Researcher: A tryptophan sits on one of the target's helices, in a site rich in aromatic rings. The target is the putative transcriptional regulator YobU from Thermaceae, and the design is a 64-residue minibinder with two helices.

Target: MDKPVRTRESGFFVAGYEVRTSLALEQNPQTAKIPALWEKIERGELELLIPKRLAKGKPFGVYYNYAPEGSFSVLLGYQVMGQDDVPPGLSGLNVPGGWYLMFTAQGASPARVAQTWQHIRTYFAQSGAPQRAYTFDYEVYENSQRVSIFVAVR

Starting binder: MKTEKEKYEAMQDFMMAVMAFTRWFAKERRKIRKNGGDKEAEKKLNEAYQEYWQLLQEMLEELQ

In silico complex, binder last:
């Protein structure tokens, strides 16, 4: 298990596809919306629309606008310089700067994802752990084997 | 008791796990469809997806 890294991140801008979905929709593969976003990215469609991708063209996943009934917004996309680099038909999102803990996950299998999530929960439950800010959390897909998970802290 | 803030925080924690898993599912489904669309393979993949959601749902219930 990799030790998390406390880091001060600059703000950045993400351009990509946005959907509004819910836990109920995502649990059924026939109604889930997020896999369709990933398919567009894996086919290279989004890359053609966003040629000036920063961060070496790595995908970003950002969750936001959570509602108590279990709906939320997801933006899957790429870092860009700002609003001027968001093509027509795509969404832009400003992710604020601040303090984050970076966790590293290897692989995307259910067992590995569950282990990573449990590790993050256990870490923040320890005495002396930083407080979560609950502002923005995001994932950077470094390669096929590694995801960096940034958790906002105070 | 559950406040609006606590529900929001639980959703954020849960969603940190979801994106990587949905990417995995989308890649596997695309592979199956590119290789002739084997219906039995896709059925098994859909079942694995649902088993994963059951696991995540159990973990989410622990936050409530």

Modeller: That is the target's Trp38, which faces the binder's first helix. All structures and binding effects here are computed, with no experimental measurements behind them.

Researcher: What does L63F do, near the end of the binder's second helix?

Modeller: The modelled interaction gets stronger, and this mutant becomes the incumbent. Leucine lies against the target's Trp117 and Arg121, whereas phenylalanine meets Trp117 and Gln118. A ring may suit the flat tryptophan better, though the binder's Met11 and Met15 also change partners.

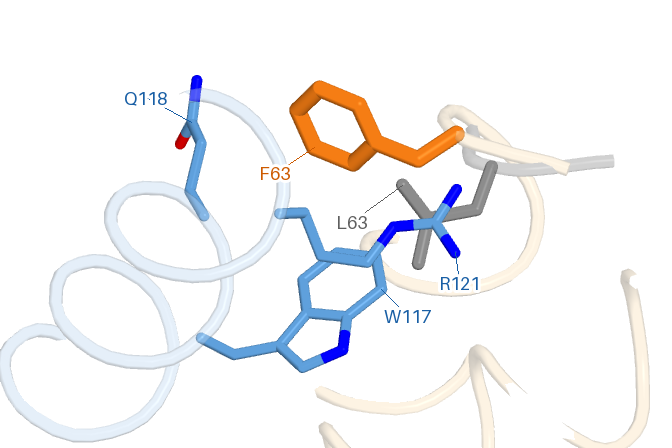
L63F beside target Trp117, Gln118 and Arg121, with the old side chain gray, the new one orange and target residues blue. Here and below, any dashes link polar atoms that lie close in one sampled model; only those that persist from model to model count as bonds in the text.

Researcher: And E9H+R23Y+F63H?

Modeller: It is predicted to be severely damaging, with no reliable placement of the binder. In the incumbent, Glu9 touches target Tyr134, and Arg23 rests on target Trp38 while forming a salt bridge with Glu42. Tyrosine cannot keep that charge pairing, and histidine is more polar than Phe63, but the effects cannot be separated.

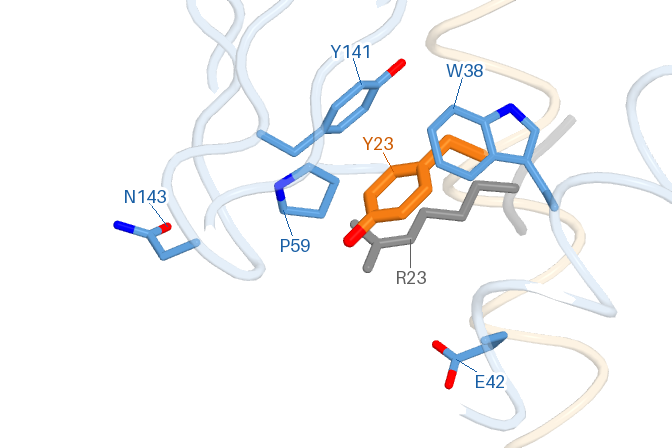
R23Y with target Trp38, Glu42, Tyr141 and Asn143.

Researcher: How does M15D+F63Q fare?

Modeller: The calculation strongly disfavors it and leaves the pose uncertain. Binder Met15 sits against the target's Leu23, Glu26 and Phe72, so aspartate would put a charge beside greasy side chains and another acid. Glutamine also removes the ring at position 63. Either could be costly.

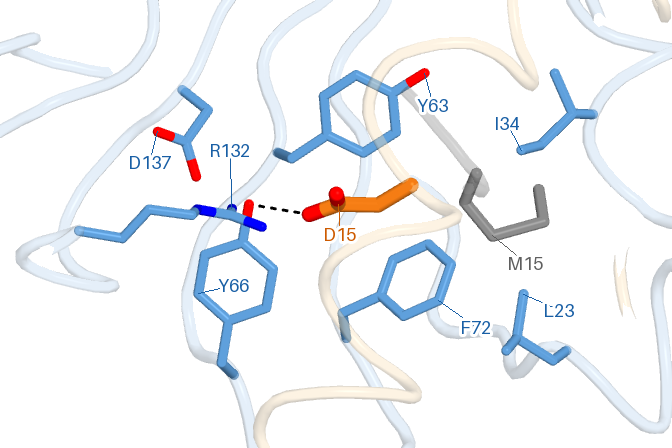
M15D with target Leu23, Tyr63, Tyr66 and Phe72.

Researcher: What about A10I+W53R+M59L?

Modeller: This is predicted to stabilize the complex greatly, and all three substitutions enter the incumbent. Binder Ala10 loses a backbone hydrogen bond to target Trp117 and its contact with Arg121, and Met59 leaves target Ala114. Neither replacement finds a lasting partner. Trp53 covers the target's Leu23, Glu26 and Gln27, whereas arginine meets Pro29.

The whole binder shifts, bringing its Glu4, Tyr8 and Met11 onto the target's Pro68, Tyr134 and Tyr66, respectively. The new seating may explain the gain, but no single substitution can be credited.

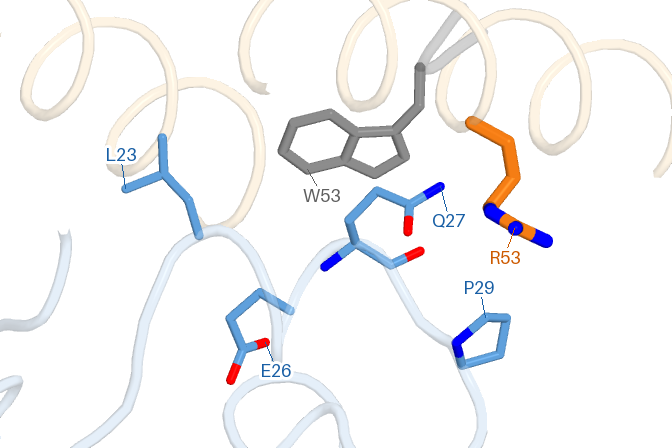
W53R with target Leu23, Glu26, Gln27 and Pro29.

Researcher: What happens with K7G+R23G?

Modeller: The modelled interaction gets much weaker, and no dependable pose emerges. Binder Lys7 only grazes target Pro68, but Arg23 now lies against target Trp38 and Tyr141 and hydrogen-bonds to the Asn143 backbone. Glycine offers no side chain for this and may also loosen the helix at both positions.

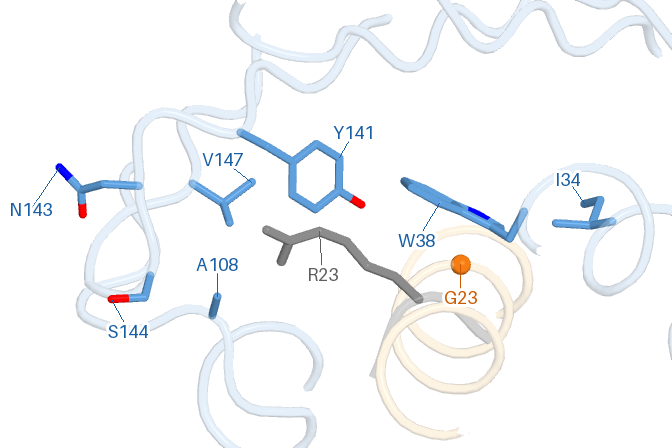
R23G with target Trp38, Tyr141 and Asn143.

Researcher: And Q12T+F14L?

Modeller: The pair is predicted to be highly damaging. Binder Gln12 hydrogen-bonds to the target's Arg132 and Asp137. The shorter threonine keeps the Arg132 bond but loses Asp137, and trades Trp117 for Tyr66 and Tyr134. Binder Phe14 spans target Leu23, Glu26 and Gln27, while leucine reaches only Leu23. The binder's Arg23 also loses its hydrogen bond. Reduced reach is a plausible cause.

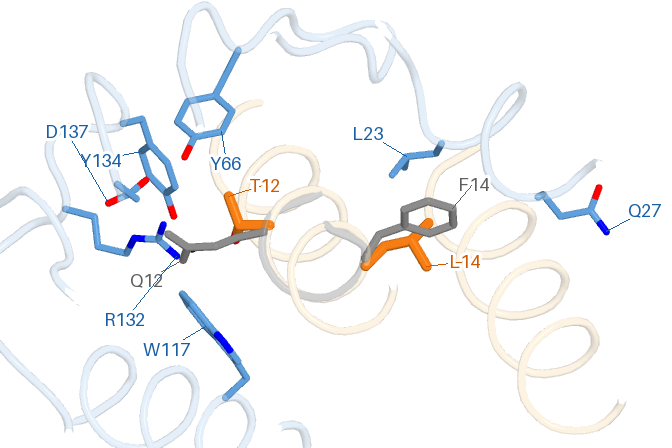
Q12T and F14L with target Leu23, Gln27, Arg132 and Asp137.

Researcher: What comes of E9L+L56R+Q57Y?

Modeller: It is predicted to destabilize the complex sharply, without a trustworthy pose. Binder Glu9 brushes target Arg132 and Tyr134, while Leu56 rests on target Gln27 and Gln57 just reaches it. Lost charge attraction or crowding near Gln27 could matter, but these light contacts leave the size of the effect unexplained.

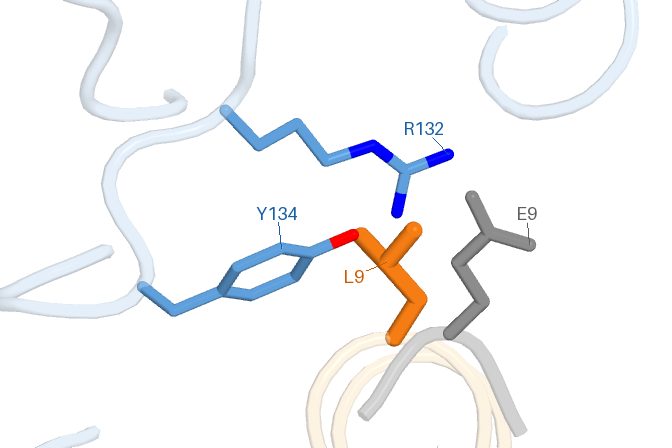
E9L, laid onto the incumbent's pose, with target Arg132 and Tyr134.

Researcher: What of M11E+M15A?

Modeller: The calculation heavily disfavors it and cannot place the binder with confidence. Met11 nestles among the target's Leu23, Tyr66, Gly70 and Phe72, and Met15 meets target Tyr63, Tyr66 and Phe72. Glutamate probably pays for burying a charge in this largely nonpolar patch, while alanine would leave a gap.

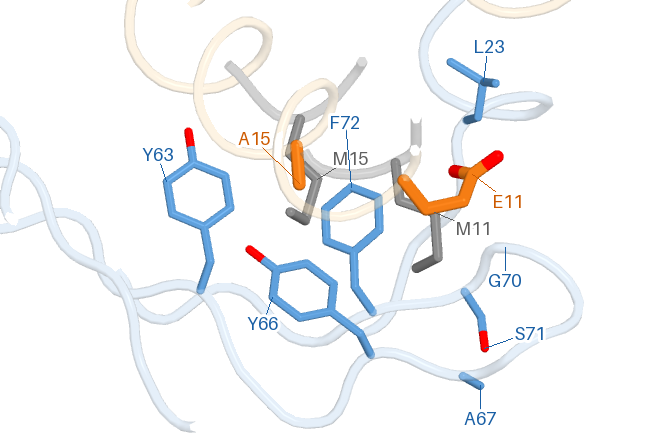
M11E and M15A with target Leu23, Tyr63, Tyr66 and Phe72.

Researcher: And M11E+Q12L?

Modeller: The modelled interaction gets far weaker, again with an unresolved pose. Besides the charge at binder position 11, leucine cannot make Gln12's hydrogen bonds to target Arg132 and Asp137. Glutamate is the common suspect in both mutants, though neither isolates it.

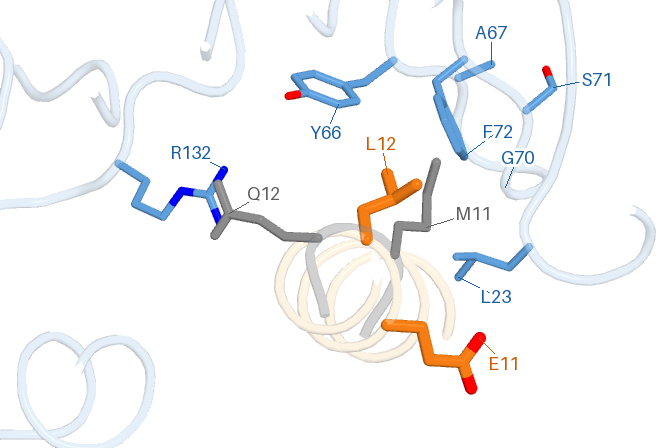
M11E and Q12L with target Leu23, Tyr66, Phe72 and Arg132.

Researcher: What does M11V do alone?

Modeller: It is predicted to be damaging, though less drastically. Valine retains the target's Leu23, Gly70 and Phe72 but loses Tyr66. A hydrogen bond gained between binder Thr22 and target Trp38 does not compensate. Methionine's length and flexibility seem to matter as well as its greasiness.

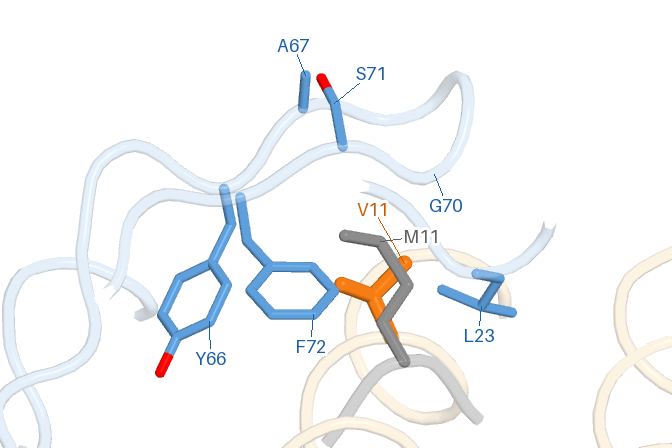
M11V with target Leu23, Tyr66, Gly70 and Phe72.

Researcher: How about Y8W+M11I+F21I?

Modeller: The complex is predicted to be greatly destabilized. Like valine, isoleucine at position 11 misses target Tyr66. Tryptophan keeps binder Tyr8's contacts with target Tyr66, Pro68 and Tyr134 but drops Ala67. Ile21 adds target Val113 to the Pro110 contact that phenylalanine makes. Branching at position 11 may contribute, but the contacts do not fully account for the loss.

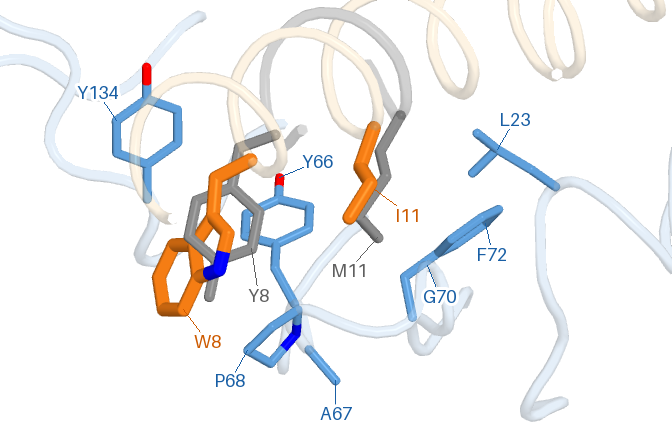
Y8W and M11I with target Leu23, Tyr66, Ala67, Pro68 and Tyr134.

Researcher: And Y8F+F21L+Q57R?

Modeller: It is strongly disfavored by the calculation, and its pose is doubtful. Binder Tyr8 loses its hydroxyl beside the target's Tyr66 to Pro68 loop, Phe21 loses its ring beside target Pro110, and position 57 gains a charge near target Gln27. Rings often stack well on proline, but the cause remains unclear.

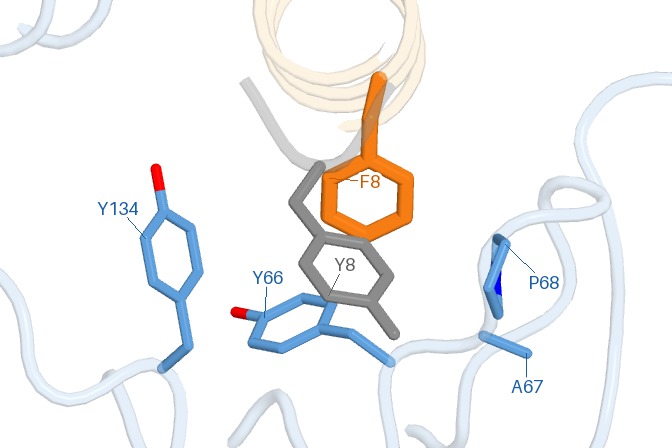
Y8F with target Tyr66, Ala67, Pro68 and Tyr134.

Researcher: What does M16K+T22S give?

Modeller: It is predicted to be advantageous, and both substitutions join the incumbent. Binder Met16 touches target Trp117 and Ile149, while lysine lies against Trp117 and Tyr63. Its positive charge may suit those rings and the nearby acidic Asp137 and Glu139, although no salt bridge appears. Binder position 22 moves from target Pro35 to Trp38 on becoming serine, and binder Ala26 gains target Glu39. Either substitution could be responsible.

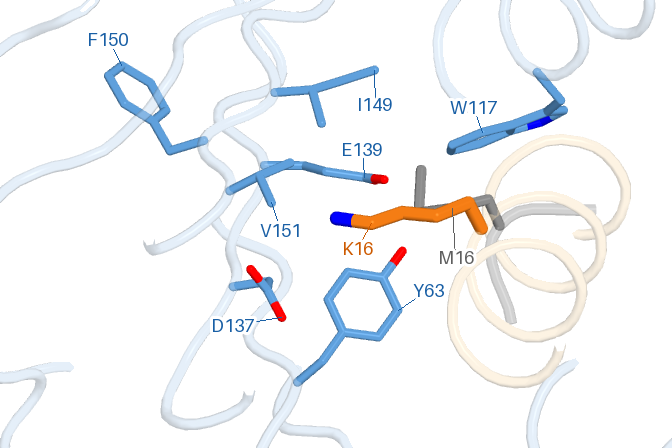
M16K with target Tyr63, Trp117, Asp137, Glu139 and Ile149.

Researcher: What about L60F?

Modeller: It is predicted to be tolerated, with little change, so leucine stays. Phenylalanine adds target Ala24 to the existing contacts with Leu23 and Gln27, but binder Leu56 loses Gln27. The gain and loss may cancel.

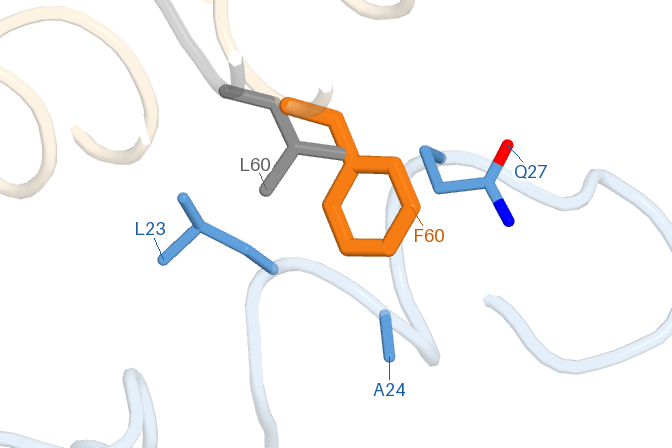
L60F with target Leu23, Ala24 and Gln27.

Researcher: And F63D?

Modeller: The modelled interaction gets much weaker, with no credible pose. In the incumbent, binder Phe63 has left target Trp117 and lies against Leu23, Glu69 and Gly70. Aspartate removes that nonpolar cover and would place an acid near Glu69. Histidine and glutamine here also belong to disfavored mutants, although in combinations and from the earlier pose.

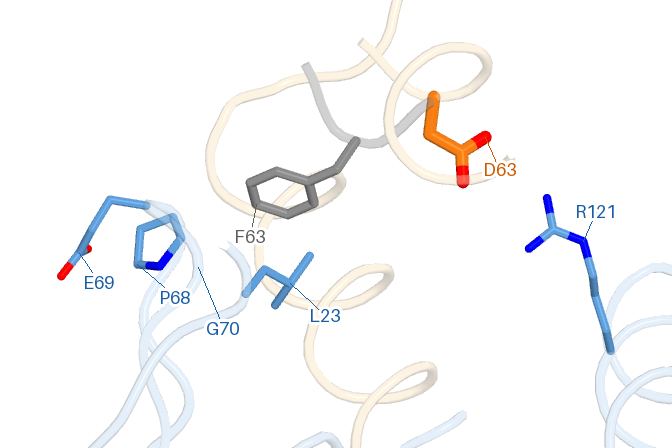
F63D, laid onto the incumbent's pose, with target Leu23, Glu69 and Gly70.

Researcher: What is the effect of N46D?

Modeller: The calculation is essentially indifferent, and asparagine remains. Neither side chain at this second-helix position keeps contact with the target, which probably explains why the charge matters little.

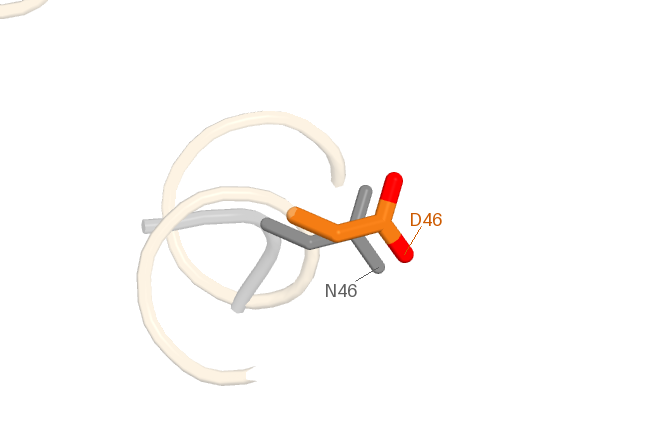
N46D, with no target residue close enough to draw.

Researcher: And A17M?

Modeller: It is predicted to be neutral, so alanine stays. Both side chains merely skim target Trp117, and the extra length appears to find nothing to fill.

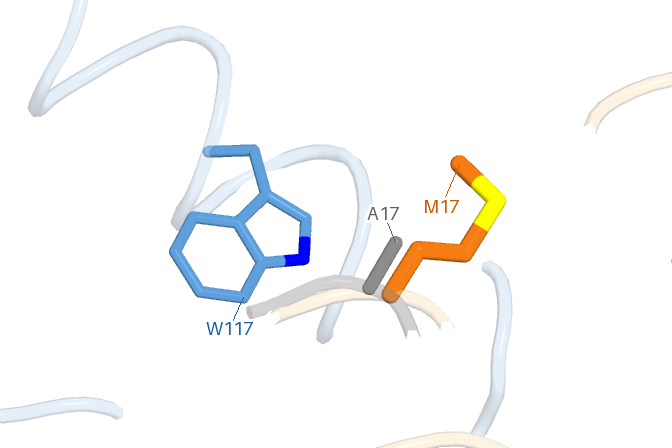
A17M beside target Trp117.

Researcher: Which design comes out best overall?

Modeller: The incumbent, carrying A10I+M16K+T22S+W53R+M59L+L63F. Its modelled interaction is much stronger than the starting design's, and its interface is confidently predicted.

Final binder: MKTEKEKYEIMQDFMKAVMAFSRWFAKERRKIRKNGGDKEAEKKLNEAYQEYRQLLQELLEEFQ

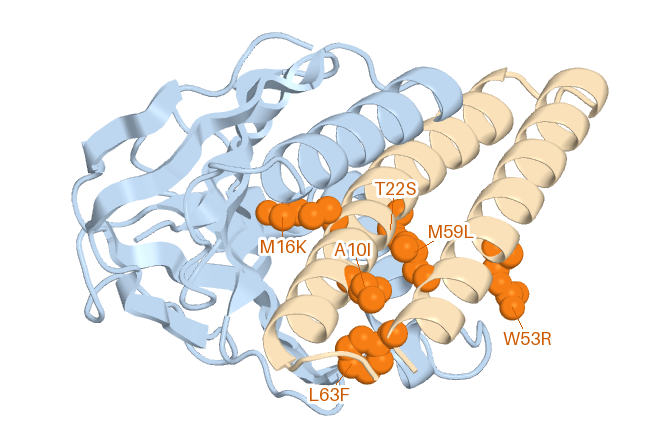
The final complex, with the target pale blue, the binder pale orange and side chains that differ from the start as orange spheres.

Researcher: What does this target want from a binder?

Modeller: The predictions favor nonpolar cover around the target's Leu23, Tyr66 and Phe72, supplied by the binder's flexible Met11 and Met15 and aromatic Phe14 and Phe63, with Tyr8 on the neighboring loop. Around target Trp38, the favored design sets Met19, a small Ser22 and a long Arg23 that reaches the Asn143 backbone, while Lys16 meets target Tyr63 and Trp117.

Polar partners complete the modelled interface. Binder Gln12 hydrogen-bonds to target Arg132, and binder Arg53 to the Gln27 backbone. The binder's Asp13 and Glu62 pair with target Arg121, and its Lys27 and Arg29 with target Glu42 and Glu39.

The clearest things to avoid, by these predictions, are valine at binder position 11 and aspartate at 63. Combined substitutions also argue, less directly, against acids at 11 or 15 and against shortening 12, 14 or 23. Extra bulk at 17 or 60 and a charge at 46 bring no predicted benefit.